# Substitutions in an antibody against ribosomal protein uS4

An arginine on a target helix sits where two heavy-chain loops of this antibody meet, offering a positive charge and a long stalk to lean on. It belongs to the S4 RNA-binding domain of small ribosomal subunit protein uS4 from Methanosarcina acetivorans. All structures and binding effects here are computed rather than measured, and may be mistaken.

Target sequence: RRLQTQVLRLGLARTVIQARQFITHGHIAINGRKATIPGMLVSKEDEMHIGYYGNSPLKNESHPE

Starting antibody Fv: VH: EVQLVQSGAEVKKPGASVKVSCKASGYTFTDHLLHWVRQAPGQGLEWIGGINPESGSTIYRRKFQGRVTMTADTSTSTVYMELSSLRSEDTAVYYCARREYKGLDYWGQGTLVTVSS VL: DVQVTQSPSSLSASVGDRVTITCRSSQSLLNSNGNNVLSWYLHKPGKAPQLLIYEASTRASGVPDRFSGSGSGTDFTLTISSLQPEDFATYYCMQGFTAPLTFGQGTKVEIK

A model of the two together, with the target as the first chain:
């Protein structure tokens, strides 16, 4: 139940290599918190709460960069 | 080669439950989530929820929370969706579909569930 | 939740016509890697839906060249360059960016 495997199975990445890249580059979150360790174990409770990091609307600074 | 084969049509009365099966073949069953999507007459496609067949973990659309249960049997490569407290609005064709990065790439043939007095 | 809205809800066309269907998302579907998590499906009565386009613009295997997808972020388009008799169906876009997965309302393409 490694994070990289769950990212792949949820359809968030095309391959395990891409899943690892997404995770290490900070593109993946668990319960909205960034997760950066591809080999970390994920509980049953958390695996359906894996998503792209920053998918919360309007969480940016006040300038539009 | 990838196939999702669903159980046959069901007729139910209001208040009853229905359990639809989806048997997968042609790929490693535990490598993909399976989702359920329905289409009521004259309506569009509506996502119900999904299951990770390896762990048994599920996620359900809020309107179905408390009425839907999804399970998986890895020995038969089959997922099940059970919907309880049926009403006429639940009349629909129910599909299972495999999740991949492309979206829902393979779909079952559909199961008509009719809820009538 | 992310809403996706299709336009038009229906249209009538003749064989050979160019058909354009739009899909608008309530939030960007562009992930941090630059891929749009938006797919298009064809659905005929009595048959299972069929994936046509994924990542907004890539044709699924076996899908004819007359189908193309474009757009990024919130605005997406499915185009059928020369409508064939087998293309009369209902078309759906779907966002796979975040749960709940959501479909557009559908666009029914009918023969004129």

Numbering runs sequentially along each chain. Antibody residues are marked VH or VL, and unmarked residues belong to the target. That arginine is Arg9, and at the start VH covers it along with Leu10, Glu47 and Met48, while VL reaches Arg14, Phe22, His27 and Tyr52. Each design is compared with the parent sequence, meaning the best one so far.

1. VL N33S comes with a predicted gain in affinity. Like the asparagine, the serine rests against Phe22, and it adds a hydrogen bond to Gln18, while nearby VL Asn35 gains one to Arg14. These polar links may explain the improvement, and the substitution is carried forward.

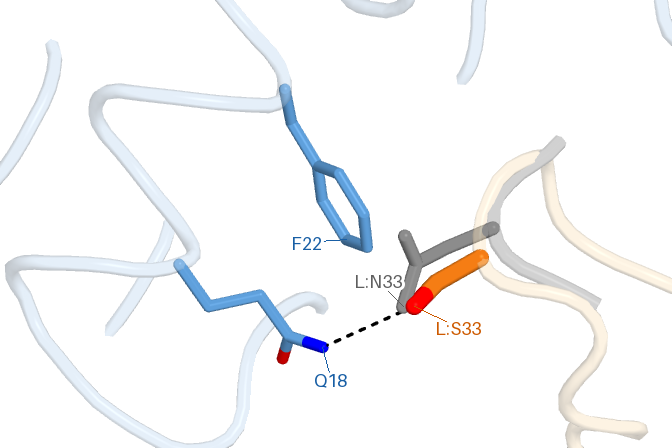
VL N33S beside Gln18 and Phe22, with the old side chain in gray, the new one in orange and target residues in blue. Only one of the repeated predictions is pictured each time, with dashes for its possible hydrogen bonds; the text follows the consensus of the predictions, so the two can differ.

2. The expectation is that VH E54T/G56A with VL F97D weakens binding greatly. In the parent sequence, VH Glu54 forms a salt bridge with Arg9, VH Gly56 grazes Lys44, and VL Phe97 lies against Tyr52 and Asn55. The variant has no reliable placement on the target. Losing either the charge pair or the aromatic packing could be responsible.

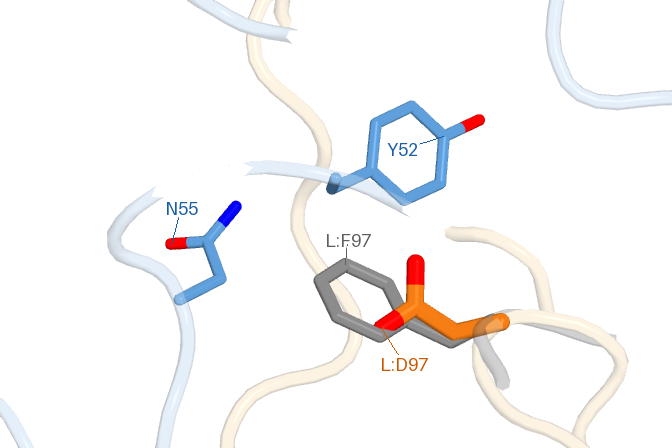
VL F97D with Tyr52 and Asn55, overlaid on the earlier design's pose.

3. The antibody bearing VH R99F is predicted to hold the target far less tightly than the parent sequence does. VH Arg99 lies along Leu10 and Gly11 and hydrogen-bonds to the Leu10 backbone. With phenylalanine, no convincing complex emerges, perhaps because a rigid ring cannot replace a flexible chain with a polar tip.

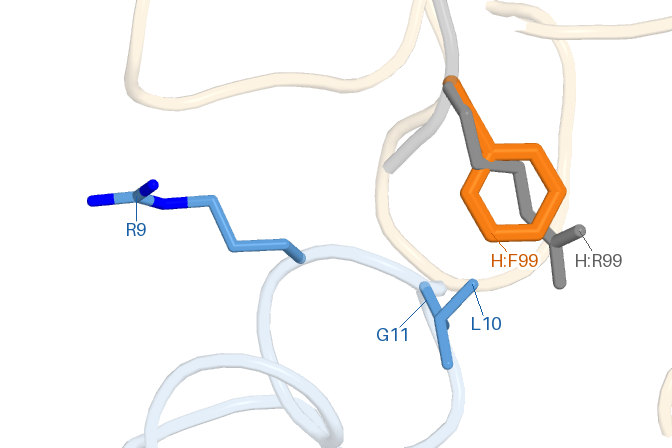
VH R99F with Arg9, Leu10 and Gly11, overlaid on the earlier design's pose.

4. Modeled here is VH E54W, which appears to impair binding severely. Tryptophan cannot reproduce the glutamate's salt bridge to Arg9, and the antibody's position becomes uncertain. A bulky, neutral ring probably suits this positively charged patch poorly.

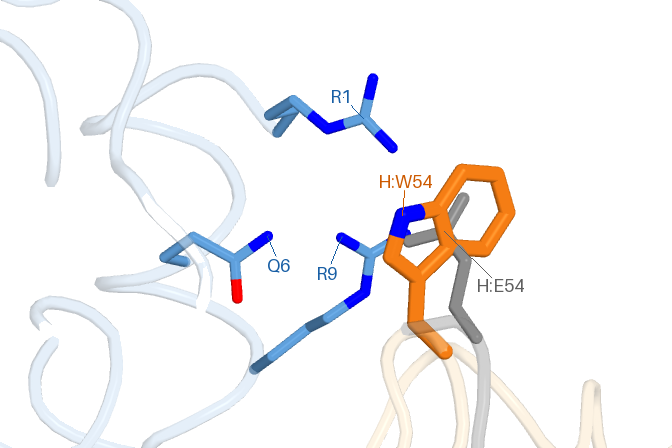
VH E54W near Arg1, Gln6 and Arg9.

5. For VL P100R, the prediction flags an affinity gain. Neither side chain makes lasting contact with the target, so the effect is presumably indirect. Elsewhere, VH Leu33 gains a backbone-to-backbone hydrogen bond with Arg9 and contact with Leu10, and VH Glu54 settles against Arg9. The VH Asp31 salt bridge to Arg9, the VH Ser57 contact with Met48 and the VL Ser33 bond to Gln18 disappear. The substitution joins the parent sequence.

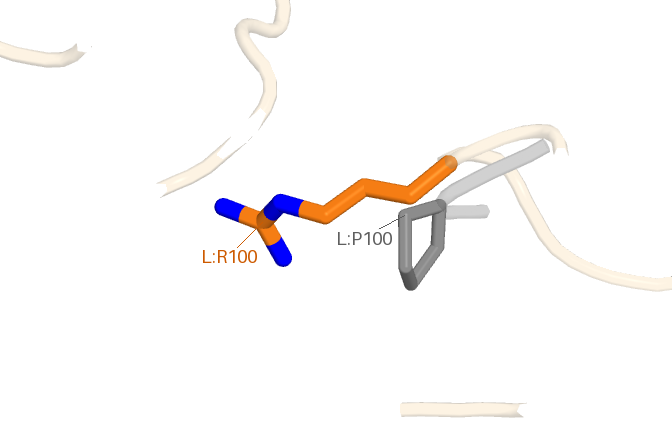
VL P100R, with no target residue close enough to draw.

6. I expect VH E54Q/S57N/R99L to weaken binding sharply. It removes the charge facing Arg9, the serine bonded to the Lys44 backbone and the arginine lying along Leu10 and Gly11. No dependable binding arrangement is found, and the blame cannot be assigned to one substitution.

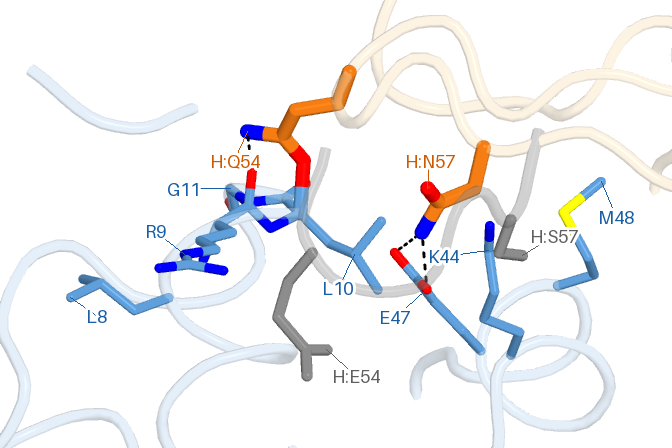
VH S57N/E54Q with Leu8, Arg9, Leu10, Gly11, Lys44, Glu47 and Met48.

7. With VH E100T and VL S33N/N35I, the antibody is computed to engage the target more tightly than the parent sequence does. The restored VL Asn33 keeps the Phe22 contact and now also touches and hydrogen-bonds to His27. VL Ile35 brushes Phe22, where the asparagine had no stable contact, and VH Thr100 only skims Gly11, as the glutamate did. Since serine wins in design 1, the value of VL Asn33 may depend on its neighbors. All three substitutions are kept and share the credit.

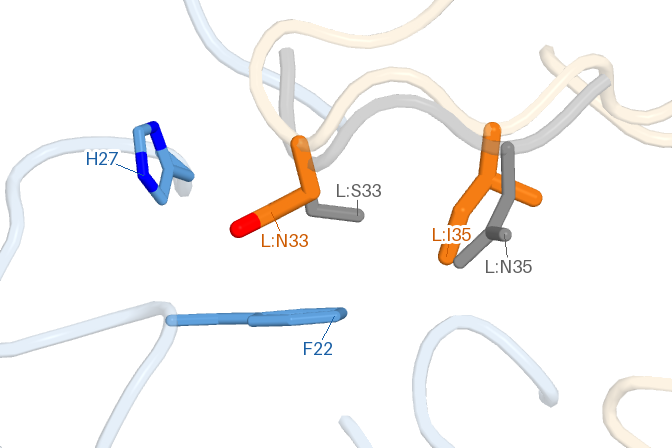
VL S33N/N35I beside Phe22 and His27.

8. VH S57D with VL N33D/E55D appears, as modeled, to damage binding badly. Negative charges replace neutral groups beside Glu47 and the Phe22 and His27 rings, and the acid paired with Arg14 gets shorter. Repulsion or lost reach may contribute, but the complex is too uncertain to tell.

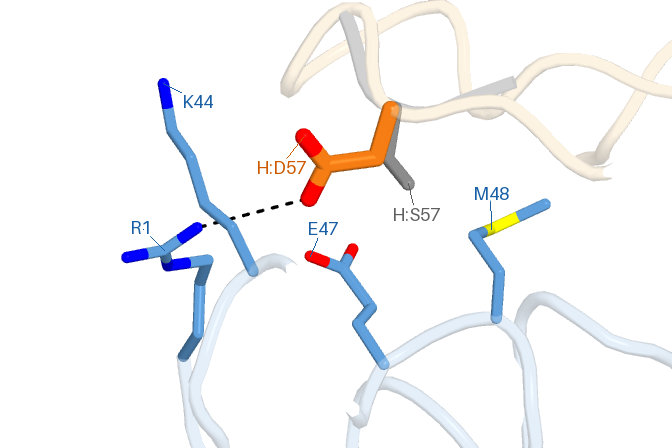
VH S57D among Arg1, Lys44, Glu47 and Met48.

9. VH S55A brings a predicted loss of affinity. The serine hydrogen-bonds to Glu47 and, through its backbone, to Lys44, whereas alanine merely leans on Arg1. New bonds from VH Asn52 to Arg9 and VH Ser57 to Glu47 accompany lost links from VH Ser57 to Lys44 and VL Glu55 to Arg14. The hydroxyl seems to help organize this polar network.

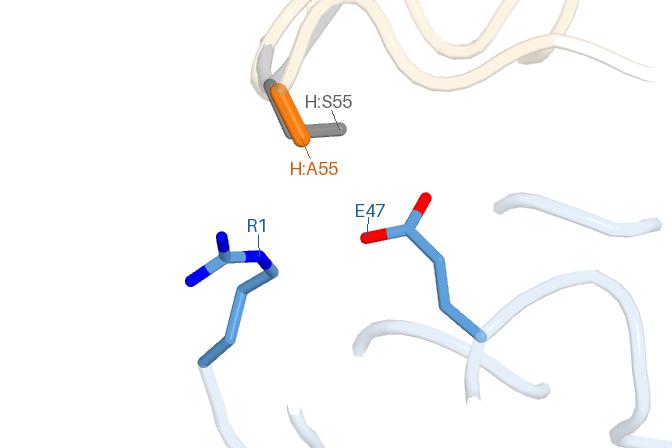
VH S55A with Arg1 and Glu47.

10. The forecast is that VH R99S weakens binding greatly. Serine is probably too short to cover Leu10 and Gly11 as arginine does, and the antibody finds no settled position. Excess bulk alone therefore cannot explain this position's sensitivity.

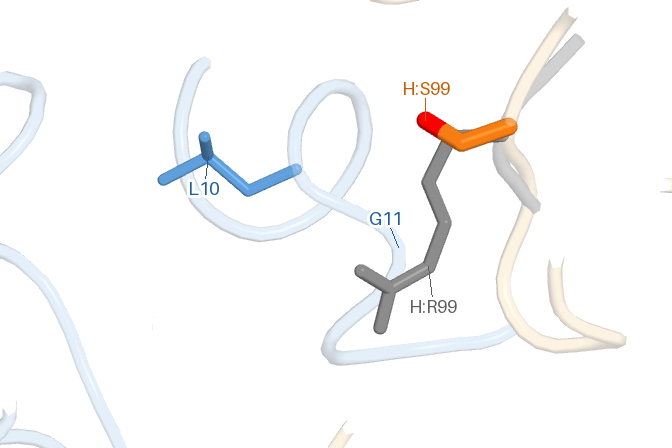
VH R99S beside Leu10 and Gly11.

11. The design carrying VH D31Y/G56W and VL E55Y is predicted to grip far less tightly than the parent sequence. Both VH positions stay marginal, the first near Leu8 and Arg9 and the second near Lys44. The clearest change is that VL Tyr55 gives up the Arg14 salt bridge and finds no stable partner, though the other new rings may also cost something.

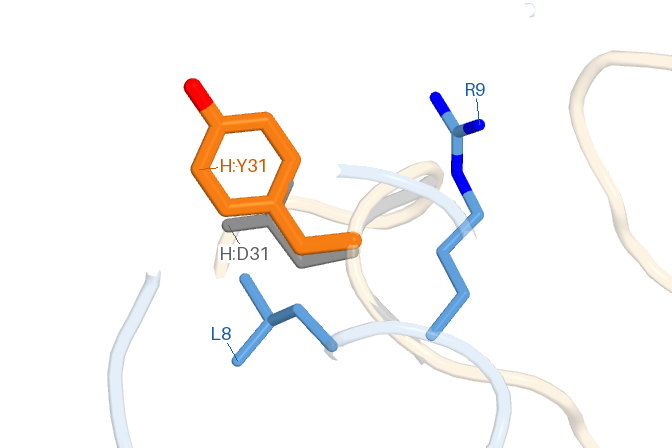
VH D31Y near Leu8 and Arg9.

12. This model tests VH S57R, which seems to impair binding heavily. Arginine keeps the serine's contacts with Lys44 and Glu47 and reaches Met48, while VH Tyr101 gains a hydrogen bond to Arg14. However, VH Leu33 loses Met48, VH Ser55 loses its bond to Lys44, and VL Glu55 loses its salt bridge. The long side chain may gain contact at the expense of the wider fit.

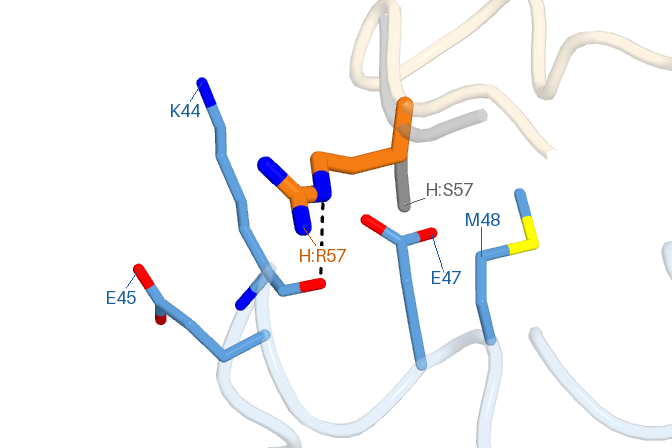
VH S57R with Lys44, Glu45, Glu47 and Met48.

13. VL E55W is flagged for a predicted drop in affinity. Tryptophan rests against Arg14, where glutamate formed a salt bridge. Aromatic rings can pair well with arginine, but here the opposite charge appears to be worth more.

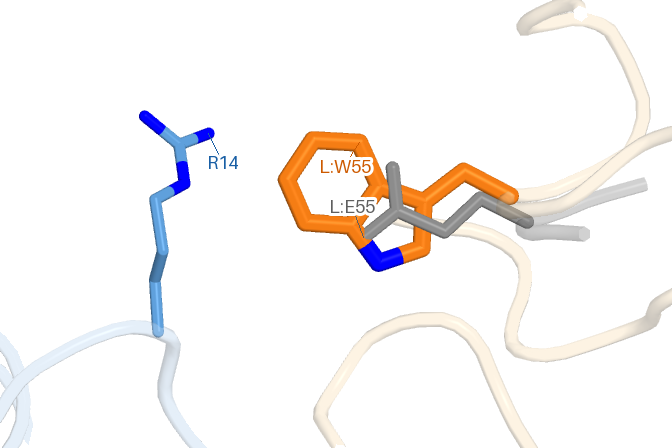
VL E55W beside Arg14.

14. My expectation is that VH S55K/S57R with VL N33L weakens binding drastically. Long, positive side chains replace the serines at Lys44 and Glu47, and leucine cannot make the asparagine's hydrogen bond to His27. No trustworthy placement results. VH S57R is already harmful alone, so the others' share is unclear.

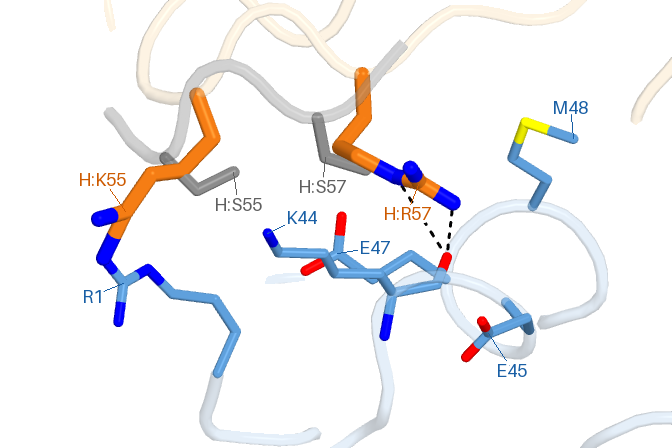
VH S57R/S55K with Arg1, Lys44, Glu45, Glu47 and Met48.

15. The antibody with VH T30E is computed to bind about as tightly as the parent sequence. Both residues hydrogen-bond to Arg9 through their backbone, which probably explains why the side chain matters little. The threonine stays.

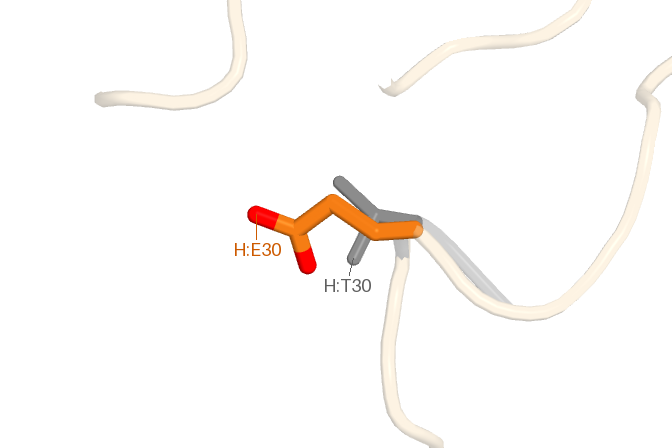
VH T30E, with no target residue near enough to be shown.

16. When VH R99W is modeled, binding appears to suffer severely. Arginine's contact with Leu10 and Gly11 gives way to a poorly defined complex. A large ring does no better than a small serine, which suggests a need for arginine's particular shape or charge.

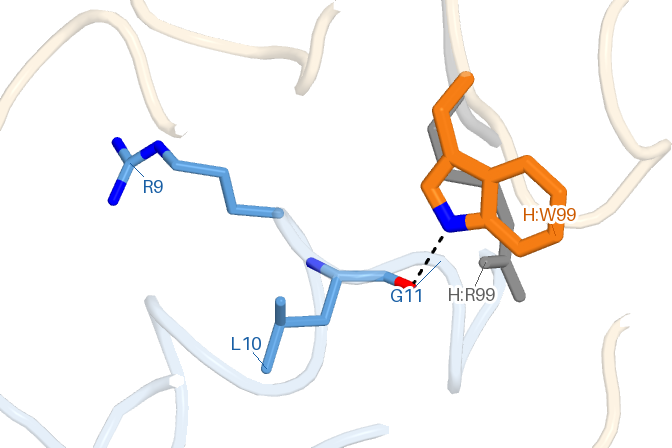
VH R99W with Arg9, Leu10 and Gly11.

17. VH E54D/S57R with VL A99P carries a large predicted affinity loss. VH Asp54 forms salt bridges with Arg1 and Arg9, where the glutamate in this parent sequence bridges only to Arg1. VL Pro99 meets His49, whereas the alanine grazed Met48. VH Arg57 again reaches Met48, VH Ser55 again loses its bond to Lys44, and the antibody shifts on the target. Design 12 makes VH S57R the likeliest cause.

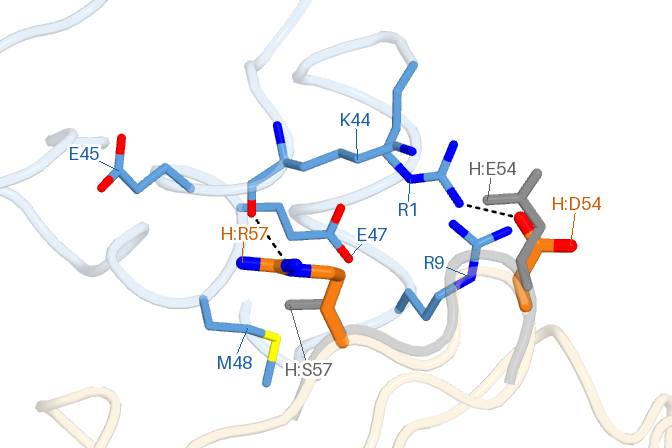
VH S57R/E54D with Arg1, Arg9, Lys44, Glu45, Glu47 and Met48.

The best sequence overall is design 7, which differs from the start by VH E100T and VL N35I/P100R. It is predicted to bind far better than the start, with moderate confidence in its interface. None of these substitutions makes substantial contact with the target, so direct contacts do not explain their benefit.

Final sequence: VH: EVQLVQSGAEVKKPGASVKVSCKASGYTFTDHLLHWVRQAPGQGLEWIGGINPESGSTIYRRKFQGRVTMTADTSTSTVYMELSSLRSEDTAVYYCARRTYKGLDYWGQGTLVTVSS VL: DVQVTQSPSSLSASVGDRVTITCRSSQSLLNSNGINVLSWYLHKPGKAPQLLIYEASTRASGVPDRFSGSGSGTDFTLTISSLQPEDFATYYCMQGFTARLTFGQGTKVEIK

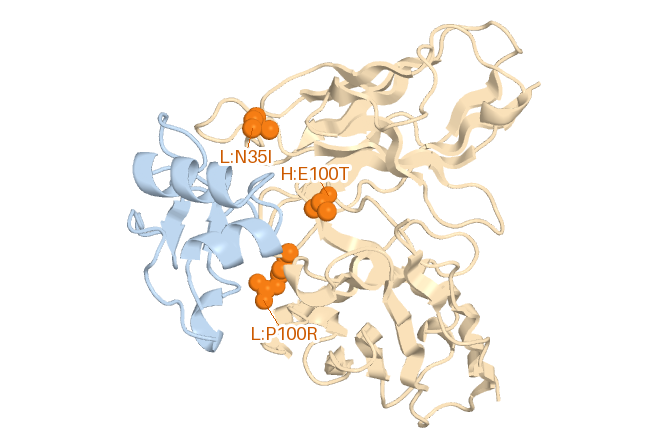
The whole final complex, with the target in pale blue, the antibody in pale orange and side chains that differ from the start as orange spheres.

For this target, the predictions favor acids facing its arginines: VH Glu54 at Arg1 and Arg9, and VL Glu55 at Arg14. They also favor VH Arg99 along Leu10 and Gly11, and small hydrogen-bonding side chains, VH Ser55 and VH Ser57, at Lys44 and Glu47. Hydrophobic VH Leu33 and VH Ile59 cover Met48, aromatic VL Phe97 meets Tyr52, and a small, neutral, polar residue such as VL Asn33 fits by Phe22 and His27, although the evidence for these is mainly structural. The changes to avoid are aromatic rings in place of those acids, replacement of VH Arg99, loss of the VH Ser55 hydroxyl, and a long charged side chain in place of VH Ser57.